User: The target is the cysteine protease avirulence protein AvrRpt2 from Pseudomonas syringae pv. tomato.

Target sequence: GWFKKKSSKHETGGSSANADSSSVASDSTEKPLFRLTHVPYVSQGNERMGCWYACARMVGHSVEAGPRLGLPELYEGREGPAGLQDFSDVERFIHNEGLTRVDLPDNERFTHEELGALLYKHGPIIFGWKTPNDSWHMSVLTGVDKETSSITFHDPRQGPDLAMPLDYFNQRLAWQVPHAMLYR

Starting minibinder: MKIEYEEINGNMVVRVFLDDGSEASIHVYKDEDMVVIFYWPKENGKLKPGSALEMPLEELKKLAQ

Structure prediction before any mutation:
């Protein structure tokens, strides 16, 4: 599918630059629970391949109106959206929806503090992950809870306001693609 | 014990609130023949970090036989 040889290499500058967050530790250590409360839920319905479209609508609903079709040609002749076919589709999706990639850590692990800071700074975040049977899927990260070591998310397939353990999130995230996490 | 059900387009999430205050959520991926169970224990009045268990749906059906 949309998975490709990873080019989202660890960027030493990104990690080192964020070392300044330790000098501003109050931001990451003072937010044991952070949850966005105004992220609307959009279901993908029966459109098995429509998760990317639904996620784009969820992160974009609070911004000024504009075309939110992503890739309209994937709807042509269909009852709903087709899946993203290759990196070209992904690049156009990112461009058309005004999305930015999150720099992924080299150790393939986000901490509660890192996710909280990202959510505080950027709002809701689209994340790509493998479902239990290794199918690729997208959902929207909405919160973190340090006490339970959990994240909260909207899943266009299974419903709003779901939670999973942080360890499970880290296990399933699509680490091998540079667009594993996207924000607007 | 309290159980809440929600089904969206044939996909089901079951939330379980146990008498000791621990919580679980059961996510059914019917098209993938998989179930994921998340469990957050409660200790000393507080929910603790959760864990996950994945298994084929057919194996759960055998237990109900």
């Amino acid at each position: 599918g949309w998975f490709k040889k990873k080019s989202s290499k660890h960027e030493t500058g990104g990690s080192s630059a964020n070392a300044d967050s330790s000098s501003v530790a109050s931001d990451s250590t003072e937010k044991p629970l952070f949850r966005l409360t105004h992220v609307p839920y959009v279901s993908q319905g029966n459109e098995r391949m429509g998760c990317w479209y639904a996620c784009a609508r969820m992160v974009g609903h609070s911004v000024e109106a504009g075309p939110r079709l992503g890739l309209p040609e994937l709807y042509e002749g269909r009852e709903g959206p087709a899946g993203l076919q290759d990196f070209s589709d992904v690049e156009r999706f990112i461009h058309n929806e005004g999305l930015t990639r999150v720099d992924l850590p080299d150790n393939e692990r986000f901490t509660h503090e890192e996710l909280g800071a990202l959510l505080y700074k950027h709002g809701p975040i689209i994340f790509g992950w493998k479902t239990p049977n290794d199918s690729w899927h997208m959902s929207v990260l909405t919160g973190v809870d340090k006490e339970t070591s959990s994240i909260t998310f909207h899943d266009p397939r299974q419903g709003p306001d779901l939670a999973m353990p942080l360890d499970y999130f880290n296990q399933r995230l699509a680490w091998q693609v540079p667009h594993a996490m996207l924000y607007r | 014990m309290k159980i809440e059900y929600e089904e969206i387009n044939g996909n089901m999430v079951v939330r379980v609130f146990l008498d000791d205050g621990s919580e679980a959520s059961i996510h059914v991926y019917k098209d993938e023949d998989m179930v994921v169970i998340f469990y957050w224990p409660k200790e000393n009045g507080k929910l603790k970090p959760g864990s996950a268990l994945e298994m084929p749906l057919e194996e759960l059906k055998k237990l109900a036989q």

All structures and binding effects here are computed rather than measured. What does I8V do in the binder's first strand?

Expert: It ranks about level with the start, which remains the baseline. Both isoleucine and valine rest against target Gln158 and Gly159, so the extra carbon seems dispensable.

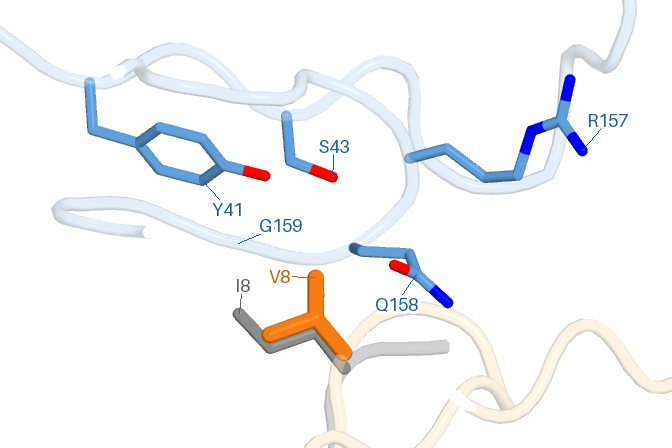
I8V near target Gln158 and Gly159, with the old binder overlaid on the new pose, the old side chain gray, the new one orange and target residues blue. Each close-up shows one of several predicted models, with close polar atoms joined by dashes; the text counts only contacts that most of the models share.

User: What about W40T and E54Q, in strands four and five?

Expert: The pair is strongly disfavored by the calculation and is dropped. In the baseline, binder Trp40 covers target Thr148 and Ala163 through Pro165 and hydrogen-bonds to Ser150. Binder Glu54 hydrogen-bonds to target Tyr168 and forms a salt bridge with Arg172. Losing the large ring, the charge or both could be responsible, but the mutant cannot be placed reliably.

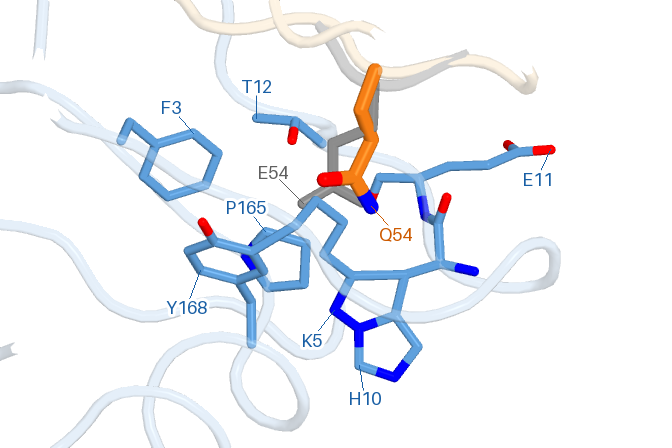
E54Q with the binders overlaid, showing target Phe3, Pro165 and Tyr168.

User: And K46E with G50M, in the loop between those strands?

Expert: This design ranks far lower and is discarded. Binder Lys46 only grazes target Glu147, while binder Gly50 shares a backbone hydrogen bond with target Thr148. Glutamate might repel Glu147, or methionine might distort the loop, though there is no dependable pose to check.

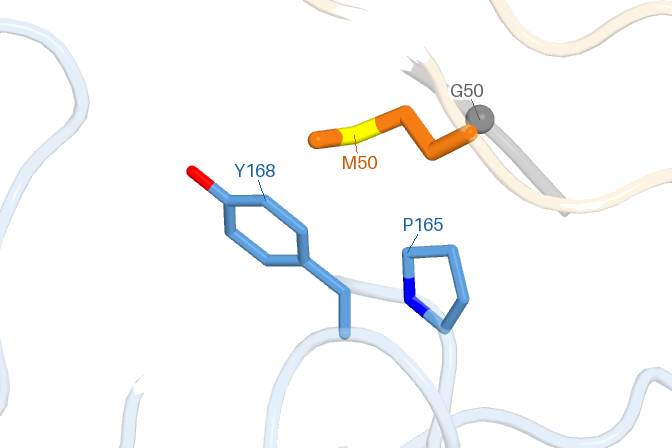
G50M with the binders overlaid, showing target Pro165 and Tyr168.

User: How do K48Q and P49Y fare in the same loop?

Expert: They underperform badly in silico, so the baseline stands. Binder Lys48 hardly reaches the target, but Pro49 nestles against target Thr148 and Ser149. Proline's compact, rigid ring may shape this loop, although the mutant's placement is uncertain and neither mutation is tested alone.

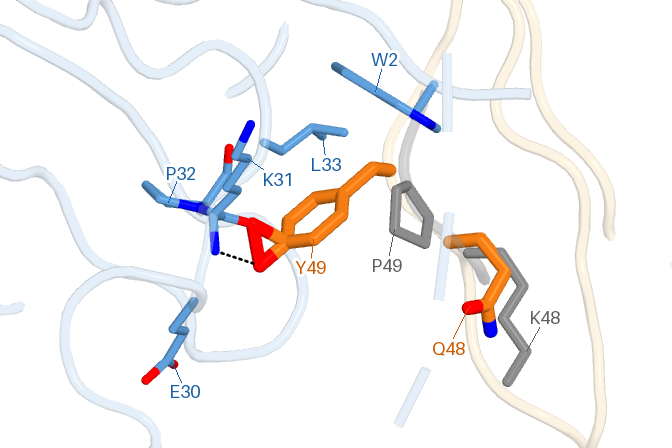
P49Y and K48Q with the binders overlaid, showing target Trp2 and Glu30 through Leu33.

User: What happens with N11Q in strand two?

Expert: It is favored by the calculation and becomes the baseline. Binder Asn11 hydrogen-bonds to the backbone of target Arg157 and touches Gln158. Gln11 gives up that bond and lies against both residues, suggesting that the longer side chain fits this target loop better.

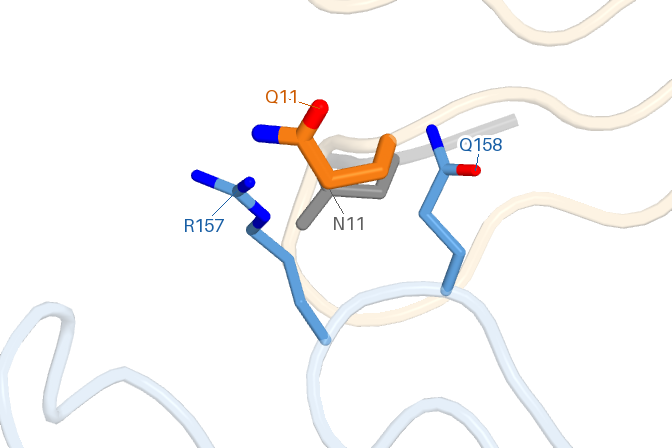
N11Q beside target Arg157 and Gln158.

User: What about E6Q and E23V, in strands one and three?

Expert: Together they outperform the baseline in silico, and both are carried forward. Neither glutamate holds a steady target contact. Binder Gln6 now hydrogen-bonds to the backbone of target Gln158, while binder Val23 and Arg15 meet target Trp2. The new hydrogen bond, the nonpolar contact with tryptophan, or both may help.

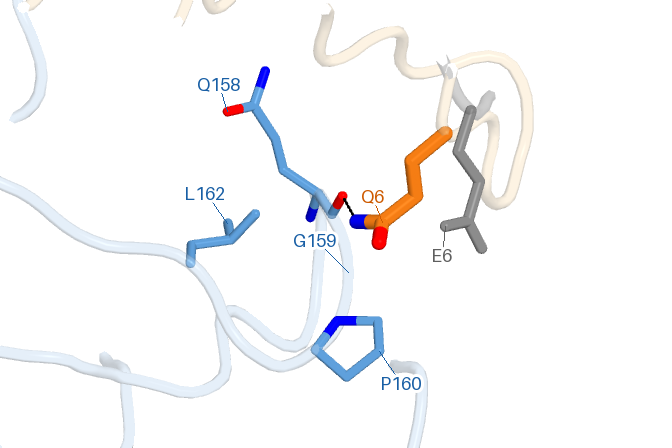
E6Q with the binders overlaid, showing target Gln158, Gly159 and Pro160.

User: And E32L, in the loop after strand three?

Expert: It ranks slightly lower and is not kept. Binder Glu32 hydrogen-bonds to target Thr131 and the Asn133 backbone, and pairs with the charge of Arg157. Leucine loses these polar interactions but still touches Thr131 and Asn133, which may limit the cost.

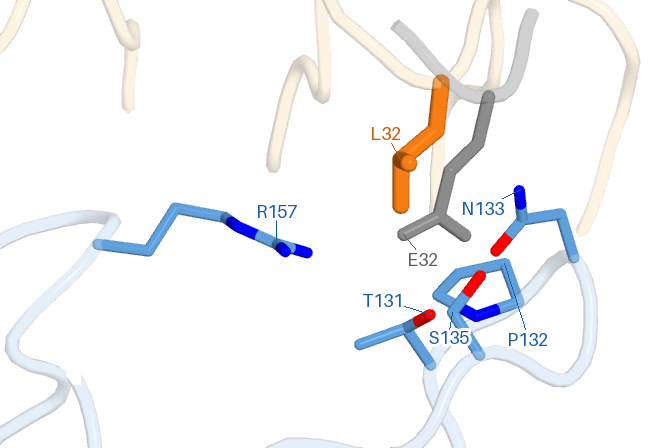
E32L among target Thr131, Asn133 and Arg157.

User: What do G45R and A52V do?

Expert: The ranking hardly moves, and the baseline stays. Binder loop position 45 has no lasting target contact with either residue. In strand five, binder Val52 keeps alanine's contact with target Tyr168 and adds Pro165, but binder Val36 loses Tyr168, so the changes may offset each other.

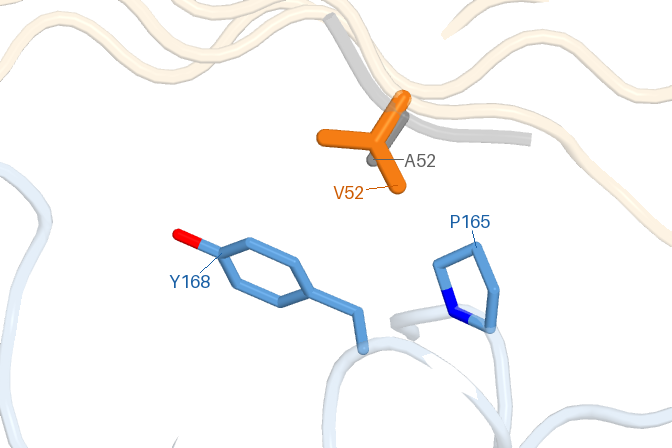
A52V beside target Pro165 and Tyr168.

User: How about I8V combined with V23L?

Expert: The pair is computed to be roughly neutral and is left behind. Binder Val8 retains target Gly159 and adds Gln158, while binder position 23 trades target Trp2 for Phe3. Both sites appear to tolerate a modest change in aliphatic size.

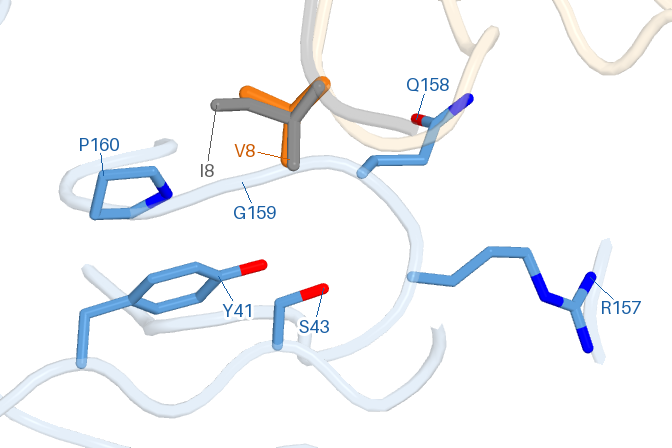
I8V near target Gln158, Gly159 and Pro160.

User: What about F17D and H27Q, in strands two and three?

Expert: This design is computed to be unfavorable and is dropped. Binder His27 hydrogen-bonds to target Gln158 and leans on Leu162, whereas Gln27 bonds to the target's Ala163 backbone instead. Binder Gln6 and Val13 also lose Gln158. Binder position 17 only skims a target lysine either way. Reduced contact with Gln158 is a plausible cause, but the aspartate could contribute too.

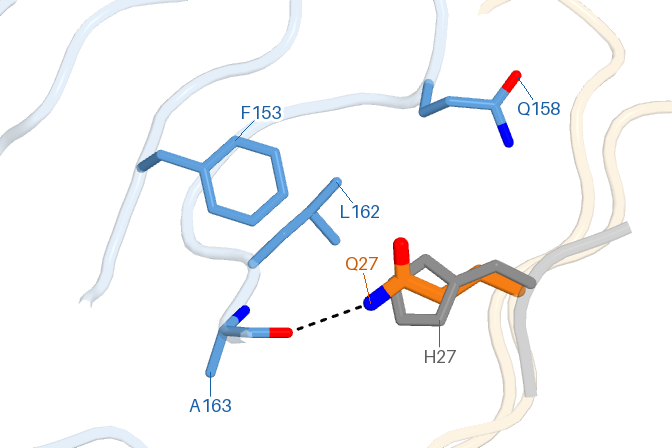
H27Q near target Gln158, Leu162 and Ala163.

User: And E32L together with A52M?

Expert: The calculation strongly disfavors it, so neither mutation is kept. E32L alone costs little on this baseline, which points to A52M or the combination. Binder Ala52 sits against target Tyr168, where methionine may be too long, but no trustworthy pose emerges to confirm crowding.

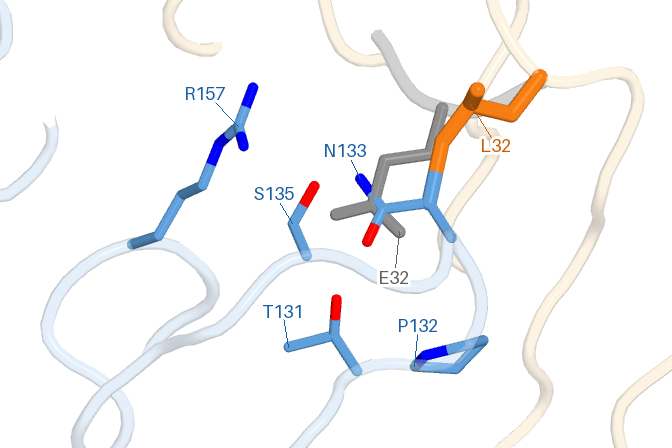
E32L with target Thr131, Asn133 and Arg157.

User: What does N9D do in the first loop?

Expert: It ranks about the same, leaving the baseline unchanged. Binder Asp9 preserves asparagine's hydrogen bond to target Ser43 but loses the contact with Gly45. Both side chains can accept a hydrogen bond, which may be enough here.

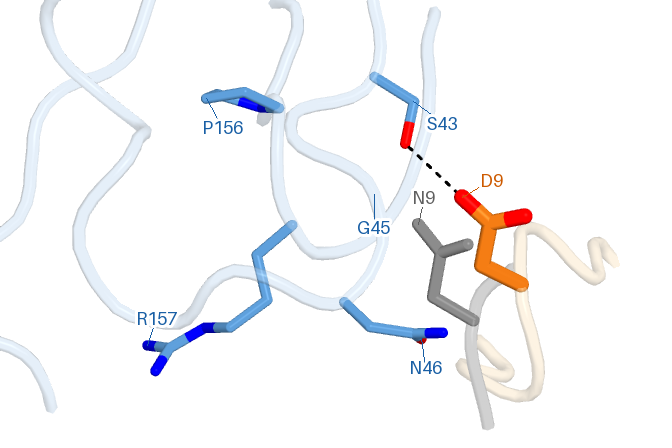
N9D near target Ser43, Gly45 and Arg157.

User: How do S25A and Y29L fare in strand three?

Expert: They rank slightly higher and become the baseline. Binder Ala25 touches target Trp2, as serine does. Binder Leu29 keeps tyrosine's contacts with target Pro132 and Gln158 but loses Thr131 and Arg157, and binder Val28 loses its backbone hydrogen bond to Gln158. Meanwhile, binder Phe17 settles against target Lys4 and Lys5. These mixed changes do not clearly explain the small gain.

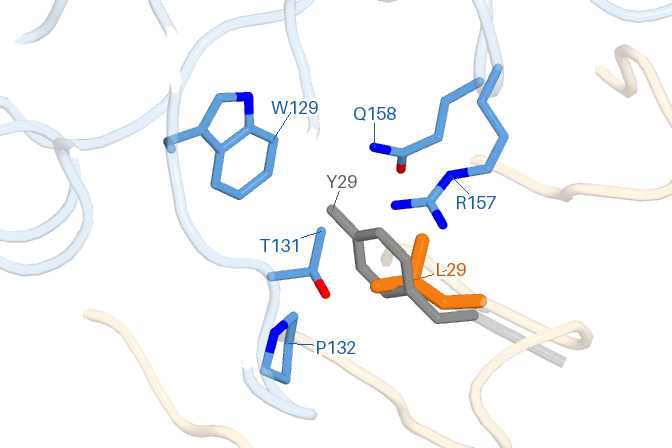
Y29L among target Thr131, Pro132, Arg157 and Gln158.

User: And F17L?

Expert: It performs about equally in silico and is not adopted. Binder Leu17 lacks phenylalanine's contacts with target Lys4 and Lys5, suggesting that they contribute little.

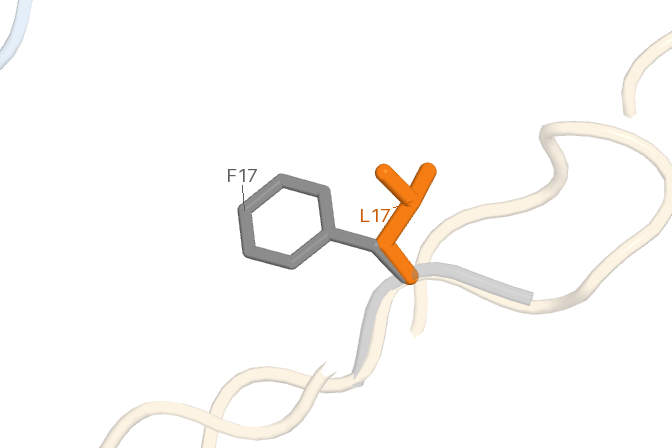
F17L with the binders overlaid and no target residue close enough to draw.

User: Which design is best overall, and what does this target want?

Expert: The best carries E6Q, N11Q, E23V, S25A and Y29L. It ranks far higher than the start, with a confidently predicted interface.

Final sequence: MKIEYQEINGQMVVRVFLDDGSVAAIHVLKDEDMVVIFYWPKENGKLKPGSALEMPLEELKKLAQ

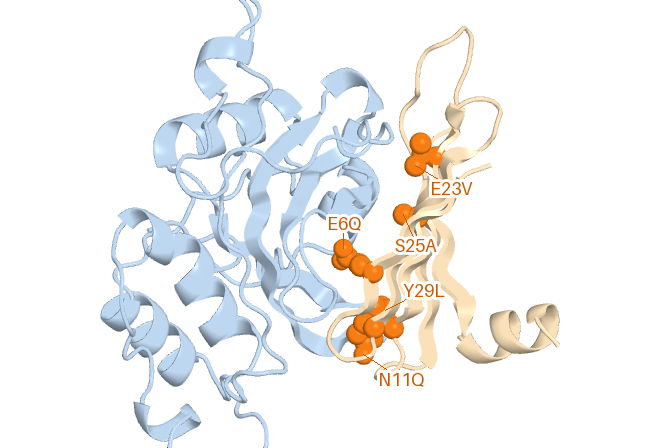
The final complex, with the target pale blue, the binder pale orange and side chains that differ from the start as orange spheres.

The predictions favor a nonpolar sheet face edged with polar partners. Binder Phe38 and Trp40 lay aromatic rings over target Ala163 through Pro165, while binder Leu29, Met34 and Val36 gather around target Pro132. At target Arg157 and Gln158, the favored binder residues are glutamine at 11 and, on evidence from paired mutations, glutamine at 6 and histidine at 27. Binder Glu32 and Glu54 supply negative charges for target Arg157 and Arg172, respectively. Small nonpolar residues at binder positions 23 and 25 appear to suit the region near target Trp2, and positions 8, 9 and 17 tolerate conservative changes.

The predictions mildly disfavor leucine at binder position 32. The large losses all come from paired mutations, so individual causes remain uncertain, but they argue against shrinking Trp40 while neutralizing Glu54, putting bulky residues at Pro49 or Gly50, and placing a long side chain at position 52.